The target was UreE from Sphingobacterium, a urease accessory protein; the sequence used may represent just one of its domains. The site was a patch of β-strands and adjoining loops, with a nonpolar centre bordered by charged side chains.

Target sequence: MILASDIKGNIRNEKQKNDSLELDFLELEWFDTEKRVIRGFTVQGREIGFRNLGEQPLFDGDILFETEQFRIVVRILPCPCLVVRPKNRLDMARICLEIGNKHIPIFINAAHEIIAAYENPLWEQLHRAGFIPVRELRVIERTHTLRIHQYAVVQNKITLAKEIRRNVDAGYSGADETTRAFYMPIDEK

Starting minibinder, 64 residues: QKYGFSSKKEFPKDFEIFLDFLNSDDPDDRKFAKRVFKYNIEELKKYATKKEYDDVLKKIKKIQ

In silico complex, binder last:
Amino acid sequence: MILASDIKGNIRNEKQKNDSLELDFLELEWFDTEKRVIRGFTVQGREIGFRNLGEQPLFDGDILFETEQFRIVVRILPCPCLVVRPKNRLDMARICLEIGNKHIPIFINAAHEIIAAYENPLWEQLHRAGFIPVRELRVIERTHTLRIHQYAVVQNKITLAKEIRRNVDAGYSGADETTRAFYMPIDEK
Amino acid sequence: QKYGFSSKKEFPKDFEIFLDFLNSDDPDDRKFAKRVFKYNIEELKKYATKKEYDDVLKKIKKIQ
């Protein structure tokens, strides 16, 4: 049984692969990467308990434990996702509102794809509304630009407040006066 | 290979990890803590304070 708490690095950031070390993998669902403690069996059958001391979730490729013989590395499992490519900004807003009202986490990538874990009622709702949802296997990574719904209440509040403040500070004047008057920037001390 | 509470030097860190599993809302995390306790009783008695050990033992007894 292995106890670990420090991320030793990430295999994606290494300039040269070390072929002399065995790679072992802790396979995680995307929604487990935010847990403070993570327990499981590796692909090679090692039991590990990991305490995440950082403010960030675990990322794919994170090194959890390392000896002279092997490394235990995070591998985030693909999951069925609902993927939508909105036709325009108004559709982006409508789709995000529909998903957000259901308290489903939303991920938006650089290609402007809206990604969520697959749920058939949500797919039917978006399809009926005339959007073109597709079901695809995806690895959900925390590199997207927007997270509206989160499992940790405190983290959700902090993330949303920072996003709103950044948009106000950047001079996004396209919002109507009612929207701007309702939102007041919160100074971060 | 068995790693549990691996050394006196690492014990404060390993004990904090162990406590986070012992105090988890997930029953499977608490069962993992019970296994760590079972296989490392001597190290725990040696390195933990009497109060720390007694508090852990009370919690372990509540785990099925």
């Amino acid at each position: 049984m292995i106890l670990a708490s420090d991320i030793k690095g990430n295999i994606r950031n290494e300039k040269q692969k070390n072929d002399s070390l065995e790679l072992d993998f802790l396979e995680l669902e995307w929604f487990d990467t935010e847990k403070r403690v993570i327990r499981g069996f590796t692909v090679q059958g090692r039991e590990i308990g990991f305490r995440n001391l950082g403010e960030q979730p675990l990322f794919d490729g994170d090194i959890l434990f390392e000896t002279e013989q092997f490394r235990i590395v995070v591998r985030i499992l693909p999951c069925p996702c609902l993927v939508v490519r909105p036709k325009n900004r108004l559709d982006m807003a409508r789709i995000c509102l529909e998903i957000g009202n259901k308290h489903i986490p939303i991920f938006i990538n650089a290609a402007h794809e809206i990604i969520a874990a697959y749920e058939n009622p949500l797919w039917e709702q978006l399809h009926r509304a005339g959007f073109i949802p597709v079901r695809e296997l995806r690895v959900i990574e925390r590199t997207h630009t927007l997270r509206i719904h989160q499992y940790a209440v405190v983290q959700n509040k902090i993330t949303l407040a920072k996003e709103i403040r950044r948009n106000v500070d950047a001079g996004y004047s396209g919002a109507d006066e009612t929207t701007r008057a309702f939102y007041m920037p919160i100074d971060e001390k | 290979q068995k790693y549990g509470f691996s050394s006196k030097k690492e014990f404060p860190k390993d004990f904090e990890i162990f406590l986070d599993f012992l105090n988890s809302d997930d029953p499977d995390d608490r069962k993992f803590a019970k296994r760590v306790f079972k296989y490392n009783i001597e190290e725990l008695k040696k390195y933990a304070t009497k109060k720390e050990y007694d508090d852990v033992l009370k919690k372990i007894k509540k785990i099925q």

The binder met this patch mainly with its first two helices. Its I17, F21, F32 and V36 covered a surface that included target L3, V37, I38, I48 and G49. Around them, acidic binder residues paired with target R36, R39 and R51, while the binder's N-terminal loop lay along target M1 and I2. Each round mutated the best design so far, called the template. Every structure described here, and every gain, loss or lack of change, was computed rather than measured.

Round 1 introduced K13E/Y53F, which was predicted to improve binding. In helix 1, binder K13 had formed a salt bridge with target D6 while sitting near the like charge of target K8. The glutamate hydrogen-bonded to target S5 instead, although it put a negative charge beside D6. Position 53, in helix 3, had no lasting contact with the target as either residue. Elsewhere, binder Y3 came to rest against target F70, and binder G4 lost a backbone hydrogen bond to target M1. Neither mutation could be credited alone, and both entered the template.

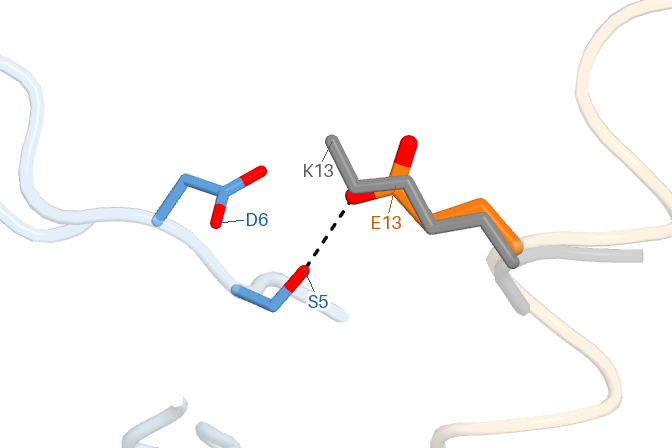
K13E beside target S5 and D6, with the old side chain in gray, the new one in orange and the target residues in blue. The close-ups each come from a single predicted structure, whose polar contacts are dashed; the text follows the consensus of the predictions, so the two can differ.

In round 2, K2R/R35M was expected to reduce affinity sharply. The variant could not be placed reliably on the target, so only the old contacts offered clues. Binder K2, in the N-terminal loop, had merely grazed target M1, whereas R35 in helix 2 had formed a salt bridge with target E47. Uncharged methionine cannot keep that pairing, a plausible cause of the loss, though K2R may have contributed. The template was unchanged.

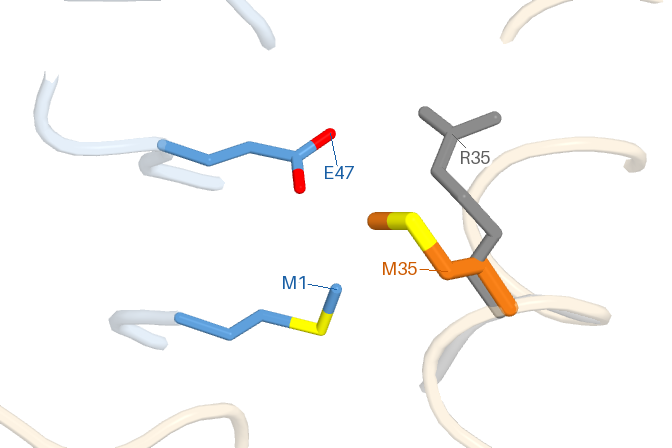
R35M with target M1 and E47, the variant overlaid on the template's pose.

Round 3 tested Y39W, which was predicted to be harmful. Both rings at this helix 2 position leaned on target M1, and binder G4 even regained its backbone hydrogen bond to that residue. The contacts did not explain the decline, although the bulkier indole found no additional partner. Tyrosine stayed.

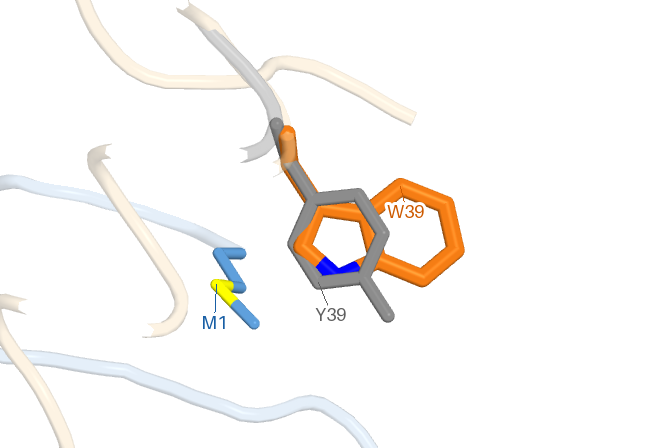
Y39W next to target M1.

F21N/F32Y, in round 4, was predicted to impair binding severely. No dependable bound structure emerged. In the template, F21 of helix 1 had covered target V37, I38, R39, G49 and F50, and F32 of helix 2 had covered target M1, L3, R39, E47, I48 and G49. Because glycine has no side chain, a strand position such as G49 leaves room for rings to lie close to the backbone. Asparagine removed one ring and tyrosine added a hydroxyl to the other, so either could have spoiled this packing. Both were discarded.

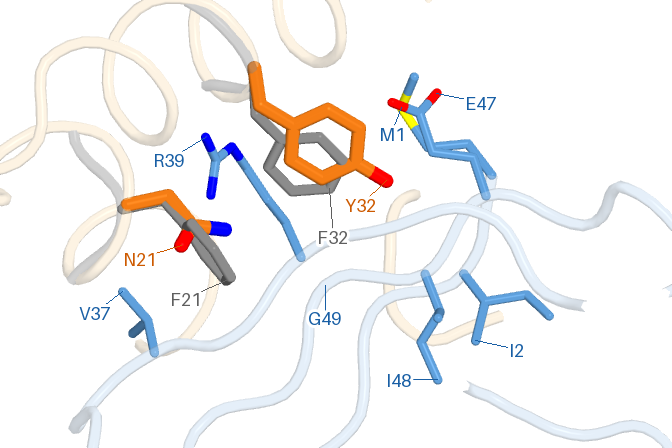
F21N/F32Y superimposed on the template's pose, among target residues including V37, R39, E47, I48 and G49.

Round 5 made E16S, and the mutation was expected to enhance affinity. The helix 1 glutamate had formed a salt bridge with target R51; serine engaged the same arginine through hydrogen bonding, including a backbone hydrogen bond. The short side chain may have allowed a closer, better-defined fit, with binder D20 still available to balance the arginine's charge. S16 joined the template.

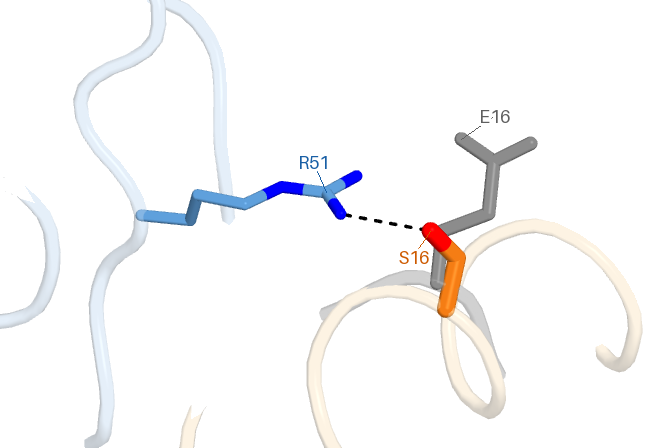
E16S alongside target R51.

In round 6, D28G was predicted to be harmless but brought no clear gain. Binder D28, early in helix 2, had held target R39 through a salt bridge, packing and a backbone hydrogen bond. Glycine kept only the backbone bond. The side chain thus seemed dispensable, perhaps because neighbouring binder D29 also offered a negative charge. The template retained D28.

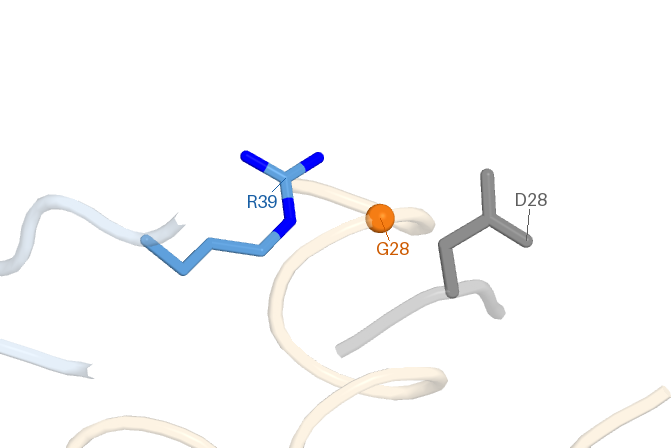
D28G beside target R39.

Round 7 combined I17Q/D28S, a pair predicted to be highly damaging. The variant had no trustworthy position on the target. Binder I17 in helix 1 had nestled against target L3, A4, S5 and R51, and D28 had engaged target R39. Since glycine had been tolerated at 28, suspicion fell mainly on placing a polar amide in the isoleucine's packed position, but I17Q was not tested alone. Neither mutation was kept.

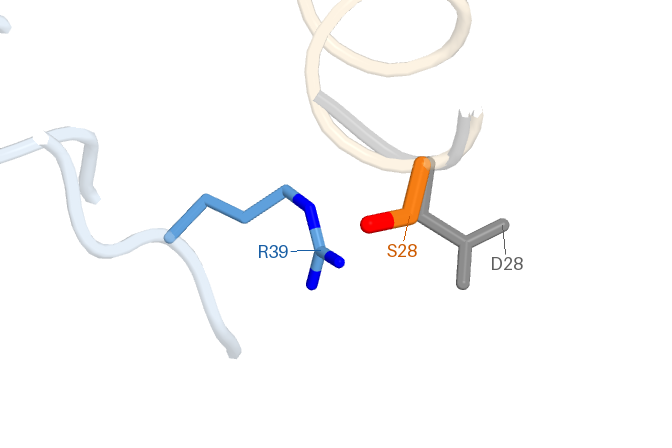
D28S near target R39, with the variant laid over the template's pose.

S6F, in round 8, was expected to reduce affinity greatly. Binder S6, in the N-terminal loop, had made no persistent target contact, and the variant's binding mode was uncertain, so the contacts gave no explanation. A large ring might have disturbed the loop or the binder's own fold. Serine remained.

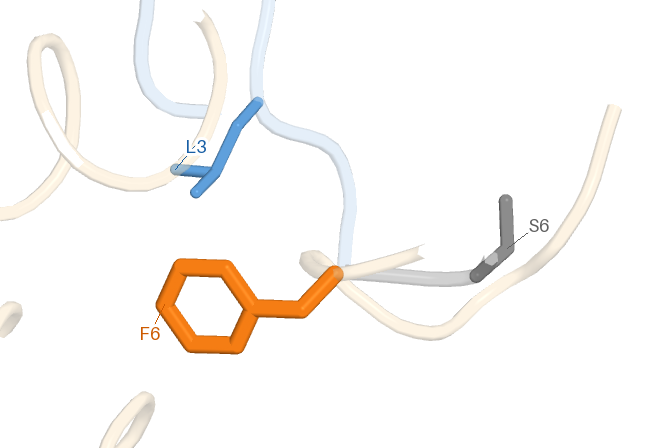
S6F and target L3, with the variant superimposed on the template's pose.

Round 9 examined F32V, which was predicted to be very harmful. No reliable complex was obtained. Valine is nonpolar but short and branched, and it probably could not span the surface the ring had covered, from target M1 and L3 across to R39 and E47 through G49. It also suits helices less well. This single mutation suggested that hydrophobicity alone was not enough at position 32, and the template kept its phenylalanine.

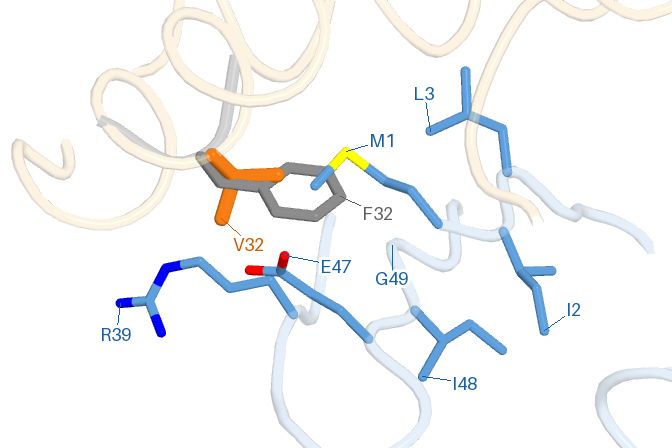
F32V overlaid on the template's pose, with target M1, I2, L3, R39, E47, I48 and G49.

In round 10, E13K/S16D was predicted to impair binding. The restored lysine gave up the hydrogen bond to target S5 and recovered its salt bridge with target D6, along with its proximity to target K8. Aspartate at 16 only brushed target R51, losing the serine's hydrogen bonds. The result agreed with rounds 1 and 5, though the cost could not be divided between the two positions. E13 and S16 stayed.

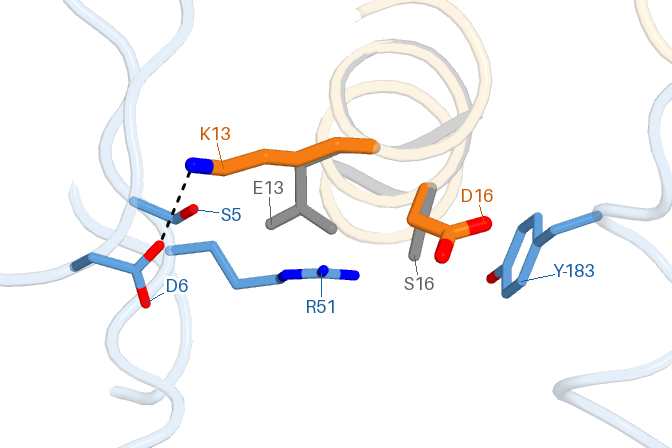
E13K/S16D with target S5, D6, R51 and Y183, the template overlaid on the variant's pose.

Round 11 brought Q1N, which was predicted to be tolerated, with binding essentially unchanged. Neither amide at the binder's N-terminus held a steady contact with the target in this comparison. Binder D29 picked up packing against target R39, to no evident benefit, and the mutation was not carried forward.

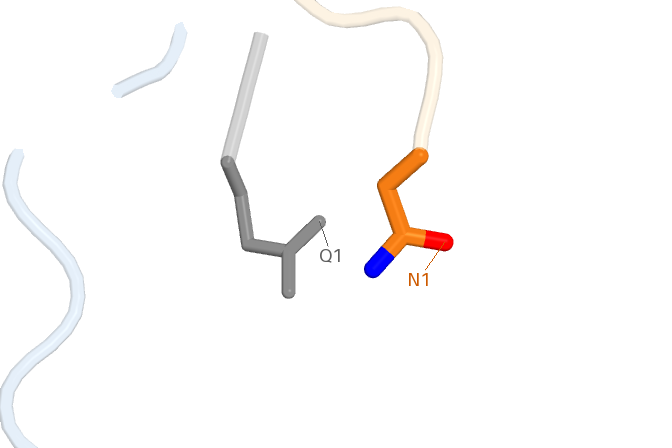
Q1N with the template laid over the variant's pose and no target residue near enough to draw.

Y3H/F18N, in round 12, was expected to reduce affinity drastically. The modelled binder found no convincing placement. Its loop residue Y3 had rested on target M1 and I2 and shared a backbone hydrogen bond with M1, while F18 in helix 1 had scarcely reached target L3. The smaller, more polar histidine may have weakened the loop's packing, or asparagine may have removed support within the binder itself. The two effects could not be separated, and the pair was dropped.

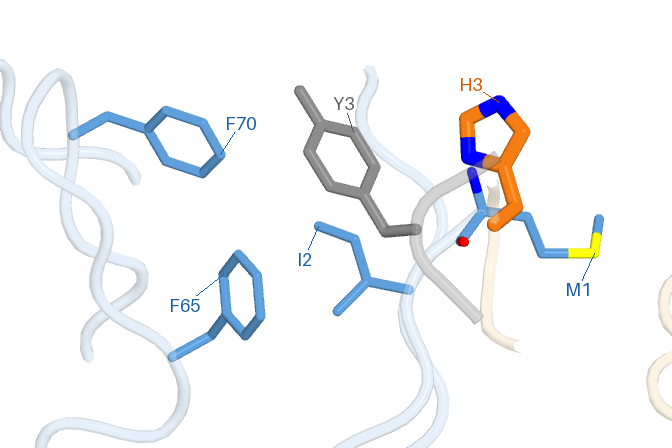
Y3H on the template's pose, near target M1, I2, F65 and F70.

Round 13 tested F21G, and it was predicted to be severely damaging. The complex could no longer be modelled with confidence. Glycine removed the whole side chain that had bridged target V37 through R39 and G49 to F50, and it may also have loosened helix 1. F21 was retained.

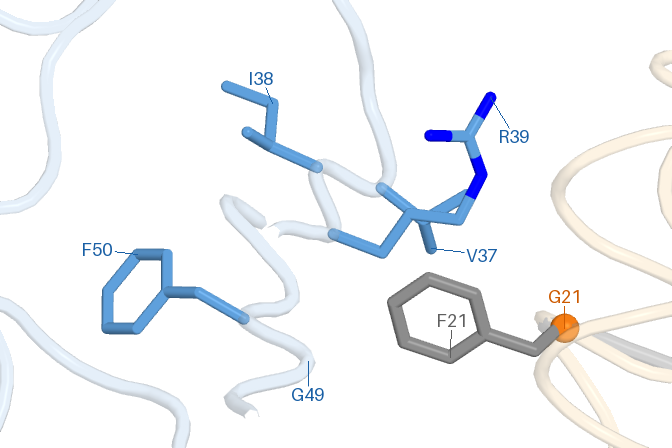
F21G superimposed on the template's pose, with target V37, I38, R39, G49 and F50.

In round 14, Y39K was predicted to be advantageous. Lysine lay against target M1, just as tyrosine and tryptophan had, so the contacts alone did not account for the gain. Its flexible chain may have preserved that packing while presenting a charged tip to solvent, which would also fit the poorer result with the bulkier tryptophan. K39 entered the template.

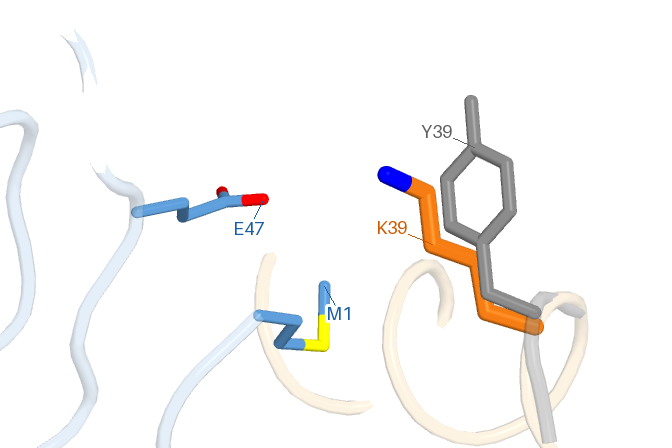
Y39K with target M1 and E47.

Round 15 made F21V, which was predicted to impair binding greatly. The variant lacked a credible bound arrangement. Valine kept nonpolar character but presumably could not reach across the target strands carrying V37 and G49. Like glycine and asparagine at this position, it lacked a broad, flat face. The template stood.

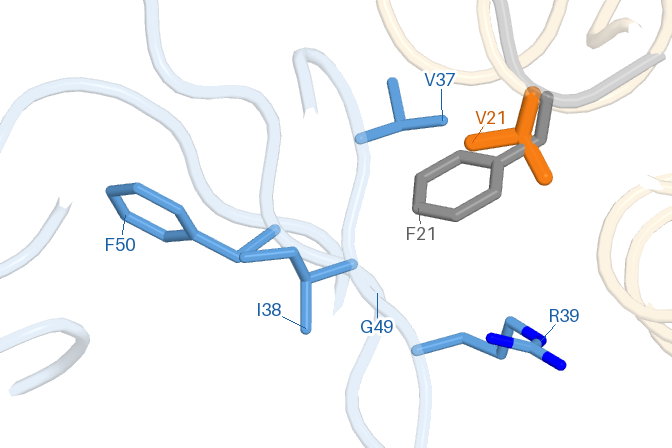
F21V laid over the template's pose, facing target V37, I38, R39, G49 and F50.

The best design overall carried K13E/E16S/Y39K/Y53F. It was predicted to bind far better than the starting design, with a confidently modelled interface.

Final sequence: QKYGFSSKKEFPEDFSIFLDFLNSDDPDDRKFAKRVFKKNIEELKKYATKKEFDDVLKKIKKIQ

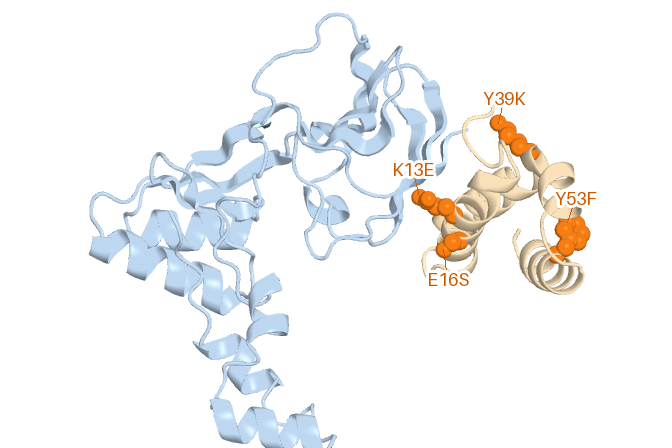
The whole final complex, with the target in pale blue, the binder in pale orange and the side chains that differ from the start as orange spheres.

The predictions favored a binder with phenylalanines at 21 and 32 covering the strands around target G49, the requirement best supported by single mutations. Nonpolar I17 and V36 extended that core over target L3, and aromatic Y3 lay on target I2, F65 and F70, although I17 and Y3 were changed only in pairs and V36 never was. At the rim, binder D20, D26, D29 and R35 complemented the charges of target R51, K35, R39 and E47, respectively.

A salt bridge was not always the preferred contact: a small hydrogen-bonding serine did better than glutamate at 16, and glutamate was favored over lysine at 13, though only in paired mutations. Lysine suited position 39 better than the aromatic residues tried, while positions 1 and 28 showed some latitude. The predictions argued against shrinking either central phenylalanine or putting a bulky ring at 6 and, less directly, against making the packed positions more polar or removing the positive charge at 35.